The binder covers a largely hydrophobic patch of strands and loops, edged with glutamates, on a CUB domain of human CUB and sushi domain-containing protein 1. It is a nanobody (VHH), and numbering runs sequentially along each chain rather than by an antibody scheme.

Target sequence: CGGQYTGSEGVVLSPNYPHNYTAGQICLYSITVPKEFVVFGQFAYFQTALNDLAELFDGTHAQARLLSSLSGSHSGETLPLATSNQILLRFSAKSGASARGFHFVYQAV

Starting design: QLQLVESGGGLVQAGGSMRLSCAASRNTYNFIVGWHRQAPGKQRELVAKIEGDDPGYADSVKGRFTISRDNTKNTVYLQMNSLKVEDTAVYYCAALSYSERRLYWGQGTQVTVSS

Computed backbone of the complex, before any changes:
Amino acid sequence: CGGQYTGSEGVVLSPNYPHNYTAGQICLYSITVPKEFVVFGQFAYFQTALNDLAELFDGTHAQARLLSSLSGSHSGETLPLATSNQILLRFSAKSGASARGFHFVYQAV
Amino acid sequence: QLQLVESGGGLVQAGGSMRLSCAASRNTYNFIVGWHRQAPGKQRELVAKIEGDDPGYADSVKGRFTISRDNTKNTVYLQMNSLKVEDTAVYYCAALSYSERRLYWGQGTQVTVSS
Repeated sequence: CGGQYTGSEGVVLSPNYPHNYTAGQICLYSITVPKEFVVFGQFAYFQTALNDLAELFDGTHAQARLLSSLSGSHSGETLPLATSNQILLRFSAKSGASARGFHFVYQAV
Repeated sequence: QLQLVESGGGLVQAGGSMRLSCAASRNTYNFIVGWHRQAPGKQRELVAKIEGDDPGYADSVKGRFTISRDNTKNTVYLQMNSLKVEDTAVYYCAALSYSERRLYWGQGTQVTVSS
């Protein structure tokens, strides 16, 4: 799971989406838009088990500023604007349960 | 709610110029306003943006395209010079509201560059 996502826009899906994700994984999604722009992102769909976290960082590593940390049910959740052309999405599916997961959409702005 | 309407597209010969307009239903000075384009069979890409009075450009259009705004008309322009066939696309205006964290889109205008 995880991967590298480039271009001026894209979609990042949890494992097996729209079916339930695999429990017991940590997935790292690196998102890069062209260097002149910044990332704007939104969860079009979000449903995880309690304590399965999706964390968005403003940069390429988990020590960067945390933009958002979500678990449970969130509809249409939008993020604070990133300050750079790169973000990291870390999905920590550690609870042992699962759910449908997420559909994350991003755009260069 | 914000409505965006693009205009100014059409057919132009390679090497020519064209100006696109993005008319907004209200003032967008506090938005990031951008021009995106989608060529047939390709992903949509952001080519120019303006934040306040500060423009930014993709490498593929630097030196050829100029984004500007007229706040008295609530309009953002894209001046496209030295047009190439690869600039052929549907051009979309988009505006990001910082306060709402919401991205608004226009319906697009076709630009066709012929050789």

However plausible they look, the structures and binding effects here are computed predictions, not measurements.

In the starting model, the binder's CDR3 lies over target F40, L79, P80, L81 and V109, while CDR2 meets target F37. The framework takes part too: L46 rests against target F37, A108 and V109, and R44, D59 and K62 form salt bridges with target E9, K35 and E36, respectively. Each variant adds one binder mutation to the incumbent, the best design so far, and is compared with it.

## Variant 1: Y57N

With Y57N in CDR2, predicted affinity decreases sharply. The tyrosine only grazes target E36 and F37, yet the asparagine variant cannot be placed reliably on the target. Such light contacts do not explain the loss; the ring may support the binder's own structure.

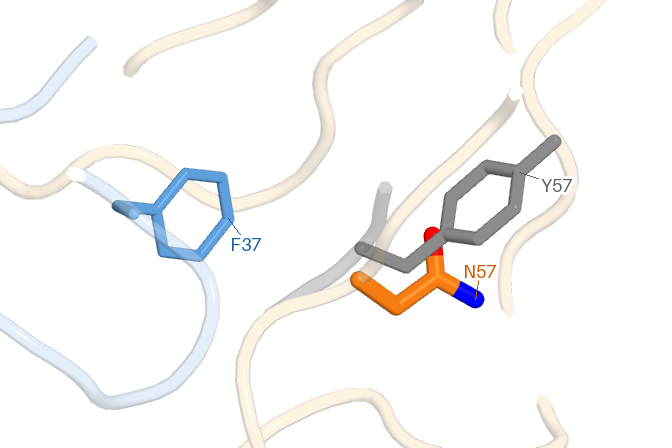
Y57N near target F37, with the old side chain in gray, the new one in orange and the target in blue. Here and below, any dashes link polar atoms that lie close in one sampled model; the text counts only contacts that most of the models share.

## Variant 2: I32Y

The CDR1 mutation I32Y scores far below the incumbent. Isoleucine sits just within reach of target L81 and V109, and with tyrosine no convincing complex emerges. A light contact need not mean spare room, and the long, rigid ring may simply not fit.

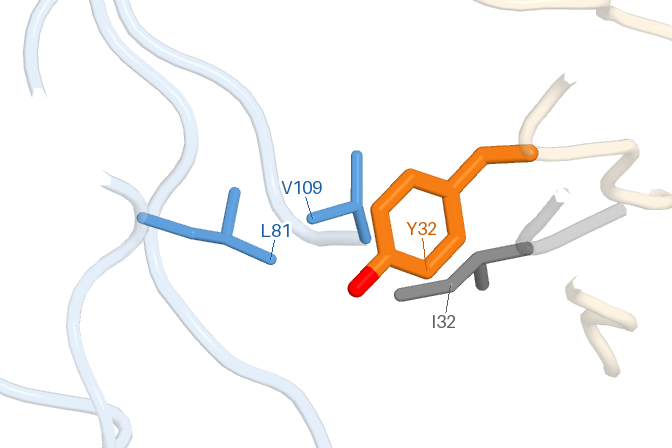
I32Y shown with target L81 and V109.

## Variant 3: A58V

A58V, in CDR2, is predicted to diminish binding greatly. The alanine methyl lies against target F37, whereas valine leaves the binding mode uncertain. Valine is also hydrophobic, so the likelier problem is its branched bulk in a tight space.

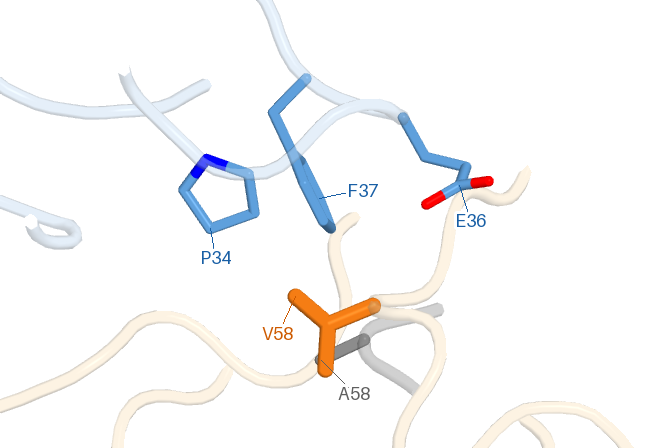
A58V beside target P34, E36 and F37.

## Variant 4: K49L

Predicted affinity decreases steeply when CDR2 takes K49L. Lysine leans on target F37, a reminder that its long hydrocarbon stem can pack as a nonpolar side chain does. The leucine variant has no dependable docked model, perhaps because it lacks lysine's reach, flexibility or charge.

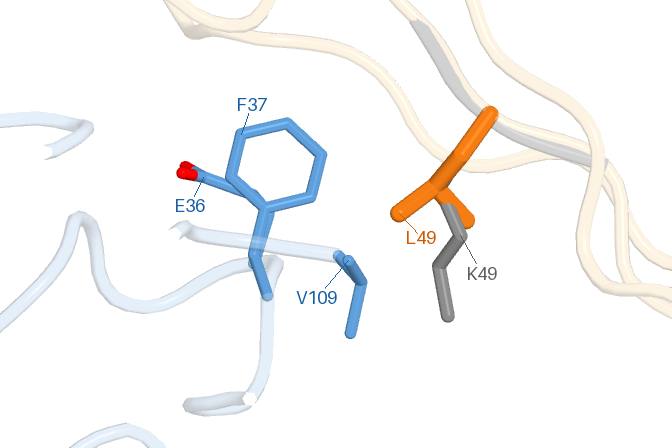
K49L overlaid on the incumbent's pose, with target E36, F37 and V109.

## Variant 5: A58Y

Putting tyrosine into CDR2 with A58Y gives a variant that scores far below the incumbent. One could imagine ring stacking replacing alanine's contact with target F37, but no trustworthy arrangement appears. Together with valine, this suggests that the position has room only for something small.

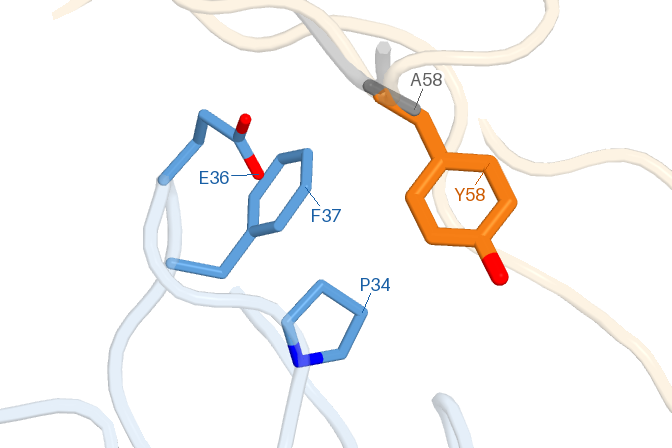
A58Y with target P34, E36 and F37 nearby.

## Variant 6: K49F

K49F is predicted to diminish binding severely. Lysine's contact with target F37 gives way to a complex too uncertain to interpret. Since aliphatic and aromatic replacements both fare badly, hydrophobicity alone seems insufficient here, and a slender chain with a charged tip may be what matters.

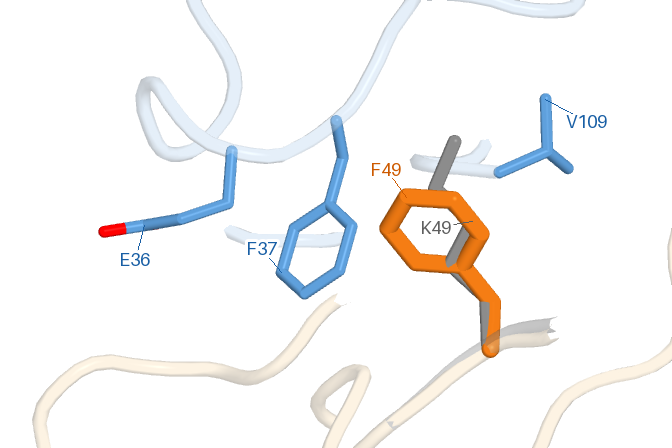
K49F superimposed on the incumbent's pose, alongside target E36, F37 and V109.

## Variant 7: I32L

I32L brings a large decrease in predicted affinity. Isoleucine merely brushes target L81 and V109, but its isomer leaves the binder without a well-defined placement. Size and hydrophobicity hardly change, which points to shape: branching next to the backbone may matter at this CDR1 position.

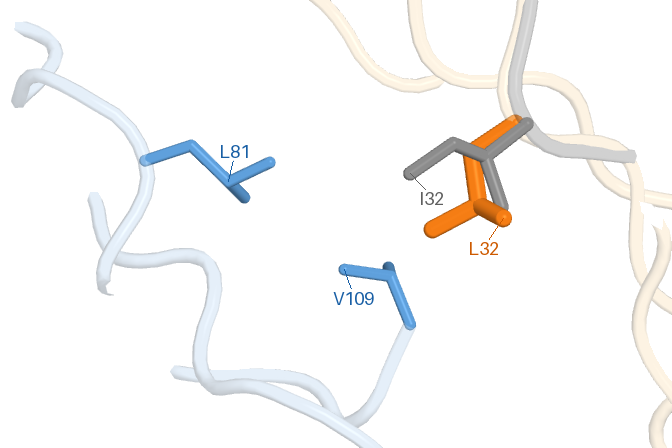
I32L laid onto the incumbent's pose, near target L81 and V109.

## Variant 8: L103P

In CDR3, L103P scores far below the incumbent. Leucine presses against target F40, and the proline variant yields no credible bound structure. Proline has less reach, restricts the backbone and lacks an amide hydrogen, so it could both remove the contact and distort the loop.

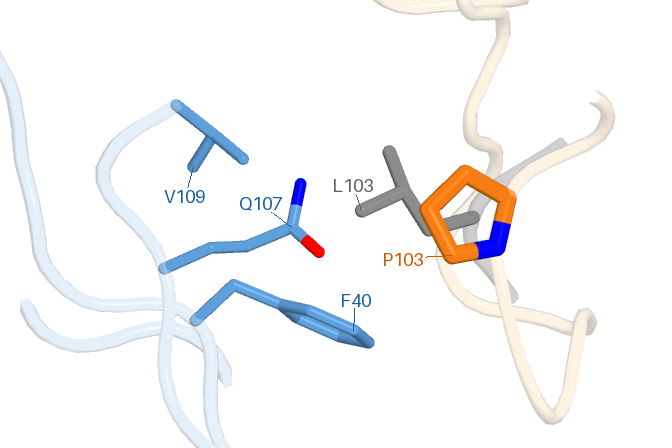
L103P opposite target F40, Q107 and V109.

## Variant 9: L96M

The CDR3 mutation L96M leaves predicted affinity essentially unchanged. Methionine touches target F40, L81 and V109 just as leucine does, so one aliphatic chain apparently substitutes for the other. Elsewhere, binder I32 settles against target V109, and binder D59 is no longer close to the like-charged target E36, with no net benefit. The starting design remains the incumbent.

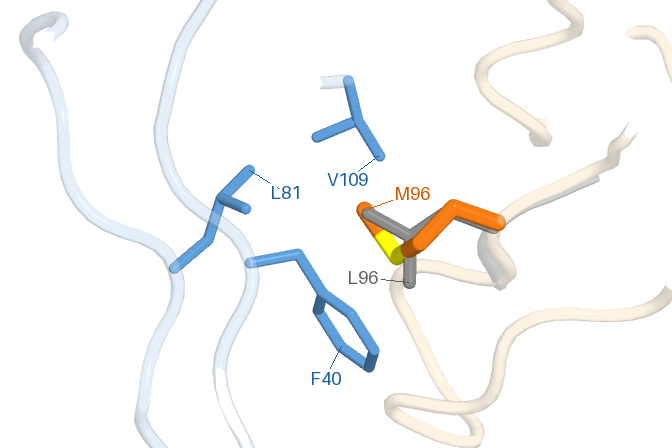
L96M among target F40, L81 and V109.

## Variant 10: L96Y

L96Y is predicted to boost binding greatly, and this variant becomes the incumbent. Tyrosine keeps leucine's partners, target F40, L81 and V109. Binder I32 and L103 both gain packing against target V109, and binder D59 loses its unfavorable proximity to target E36.

Methionine produces the same I32 and D59 changes without improving the outcome, so those are unlikely to be the main cause. More probably, the broad ring fills this hydrophobic patch better, with some help from the added L103 contact.

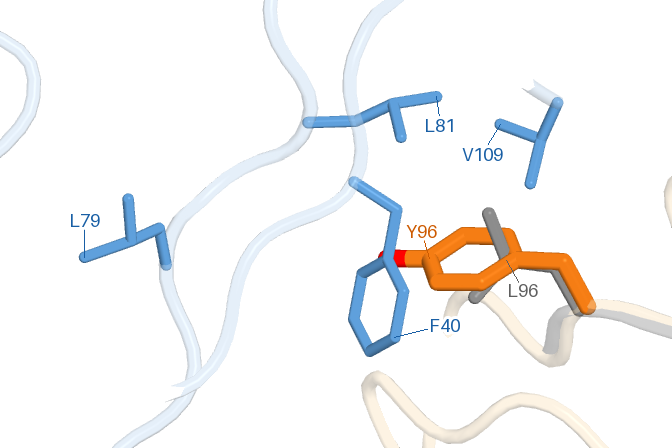
L96Y with target F40, L79, L81 and V109.

## Variant 11: Y98M

Added to the incumbent carrying Y96, the CDR3 mutation Y98M decreases predicted affinity. Methionine still meets target L81, as tyrosine does, but the surroundings change. Binder I32 loses its packing on target V109, binder Q43 loses a hydrogen bond to the backbone of target E9, and binder D59 is again near target E36. The ring may help seat the whole binder, and Y98 stays.

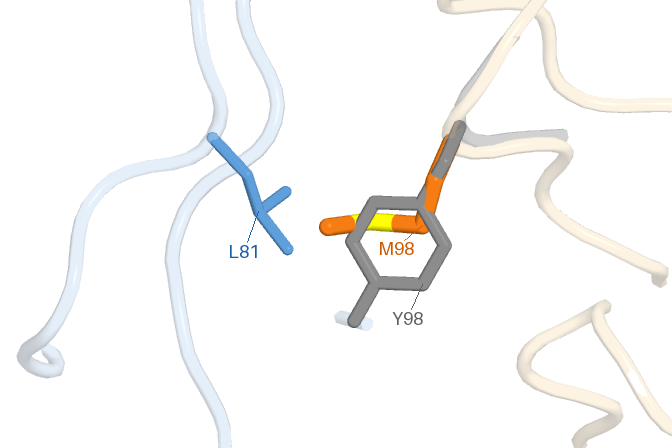
Y98M next to target L81.

## Variant 12: L103R

L103R is predicted to diminish binding drastically. In the incumbent, this leucine nestles against target F40, Q107 and V109; with arginine, the complex cannot be modelled with confidence. A likely reason is the cost of burying a long, charged side chain on a mostly nonpolar surface.

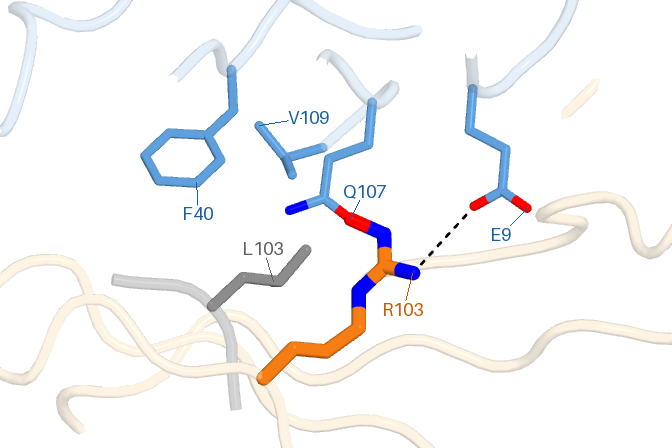
L103R shown with target E9, F40, Q107 and V109.

## Variant 13: R102K

R102K, in CDR3, scores about level with the incumbent and is not kept. Arginine and lysine each make only glancing contact with target F40, and the positive charge is preserved. The interface seems indifferent to which basic residue sits here.

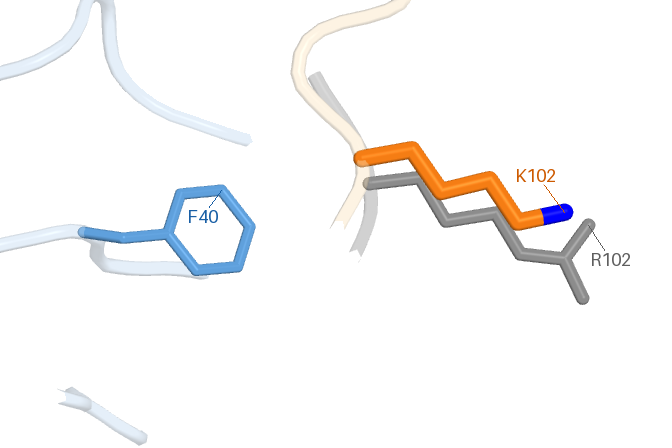
R102K near target F40.

## Variant 14: G56R

Predicted affinity increases with the CDR2 mutation G56R. Glycine scarcely reaches target F37, while arginine forms a salt bridge with target E36. Binder K49 also gains packing against target V109 and a hydrogen bond to its backbone. The benefit plausibly combines charge pairing at the edge of the patch with a better-seated lysine. R56 joins Y96 in the incumbent.

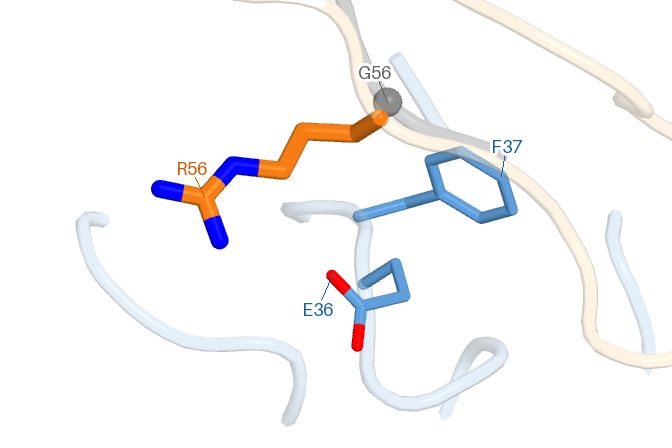
G56R beside target E36 and F37.

## Variant 15: L103Y

L103Y scores far below the updated incumbent. Tyrosine retains leucine's contacts with target F40, Q107 and V109, and binder R101 even adds a backbone hydrogen bond to target T78, so the contacts do not account for the drop. Crowding or a poorly accommodated hydroxyl might. Taken with proline and arginine, the result suggests a close fit to leucine.

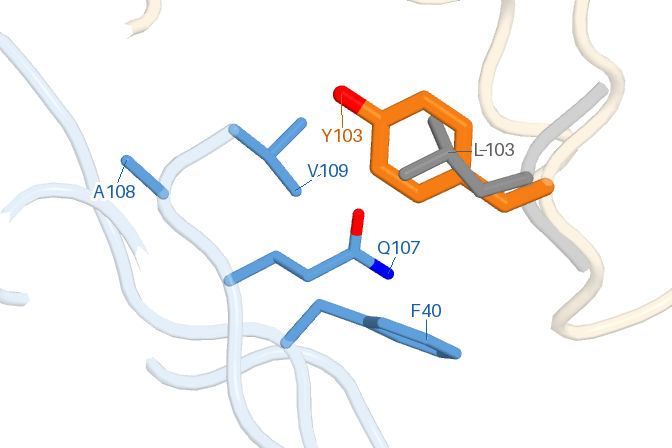
L103Y facing target F40, Q107, A108 and V109.

## Variant 16: I32L

Tried again, now alongside R56 and Y96, I32L is predicted to diminish binding. Both isomers lie against target V109, so the contacts offer no clear explanation. The penalty is milder than in the starting design, possibly because the improved interface holds the binder in place, but isoleucine is still preferred and stays.

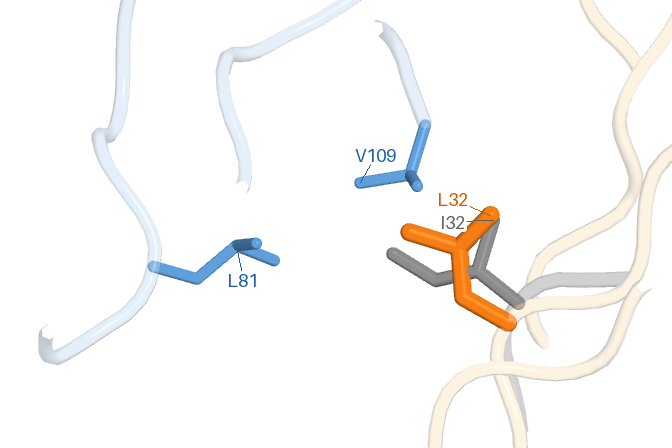
I32L with target L81 and V109.

## Variant 17: F31G

F31G, in CDR1, makes no appreciable difference to predicted affinity. Neither residue has a persistent contact with the target, which probably explains why losing a whole ring is tolerated. Binder R101 gains a backbone hydrogen bond to target T78 without evident benefit, and the mutation is not carried forward.

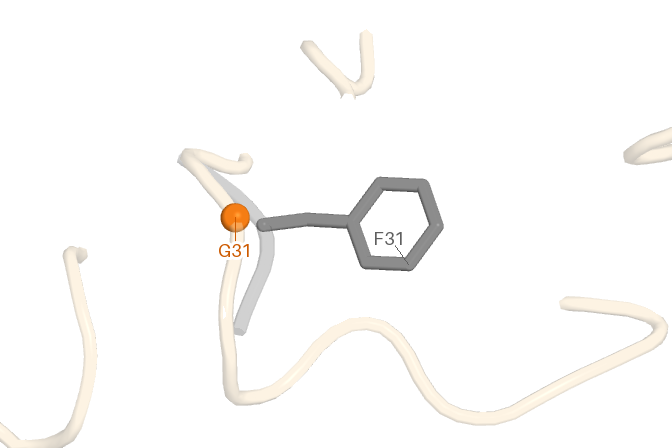
F31G, with no target residue close enough to be drawn.

The best design overall combines G56R and L96Y. It scores far above the starting design, and its interface is predicted with confidence.

Final design: QLQLVESGGGLVQAGGSMRLSCAASRNTYNFIVGWHRQAPGKQRELVAKIEGDDPRYADSVKGRFTISRDNTKNTVYLQMNSLKVEDTAVYYCAAYSYSERRLYWGQGTQVTVSS

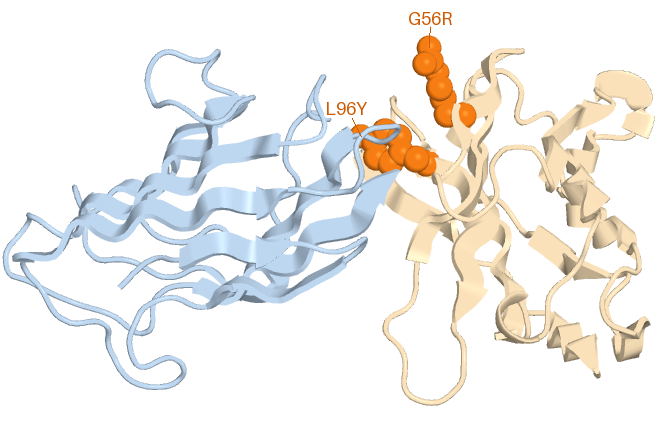
The whole final complex, with the target in pale blue, the binder in pale orange and the side chains from G56R and L96Y as orange spheres.

So what does this target want? The predictions favor well-fitted hydrophobic coverage of target F40, L81 and V109. On the binder, that means tyrosine over leucine or methionine at 96, tyrosine over methionine at 98, leucine at 103 and isoleucine at 32, with R101 extending the coverage to target L79 and P80. Around target F37, they favor a small alanine at binder position 58 and a flexible lysine at 49, with Y57 retained nearby.

At the acidic edges, the models favor positive charge: binder R56 and K62 pair with target E36, and binder R44 with target E9. Framework Q43 and L46 add packing and hydrogen bonds, although no variant tests the framework contacts directly.

The changes to avoid, on these predictions, are extra bulk at binder position 58, hydrophobic replacements for K49, asparagine at 57, leucine or tyrosine at 32, and proline, arginine or tyrosine at 103. Positions 31 and 102 tolerate the mutations tried. Above all, an aromatic ring has to suit its position: tyrosine is predicted to boost binding greatly at 96 and to diminish it greatly at 32, 58 and 103.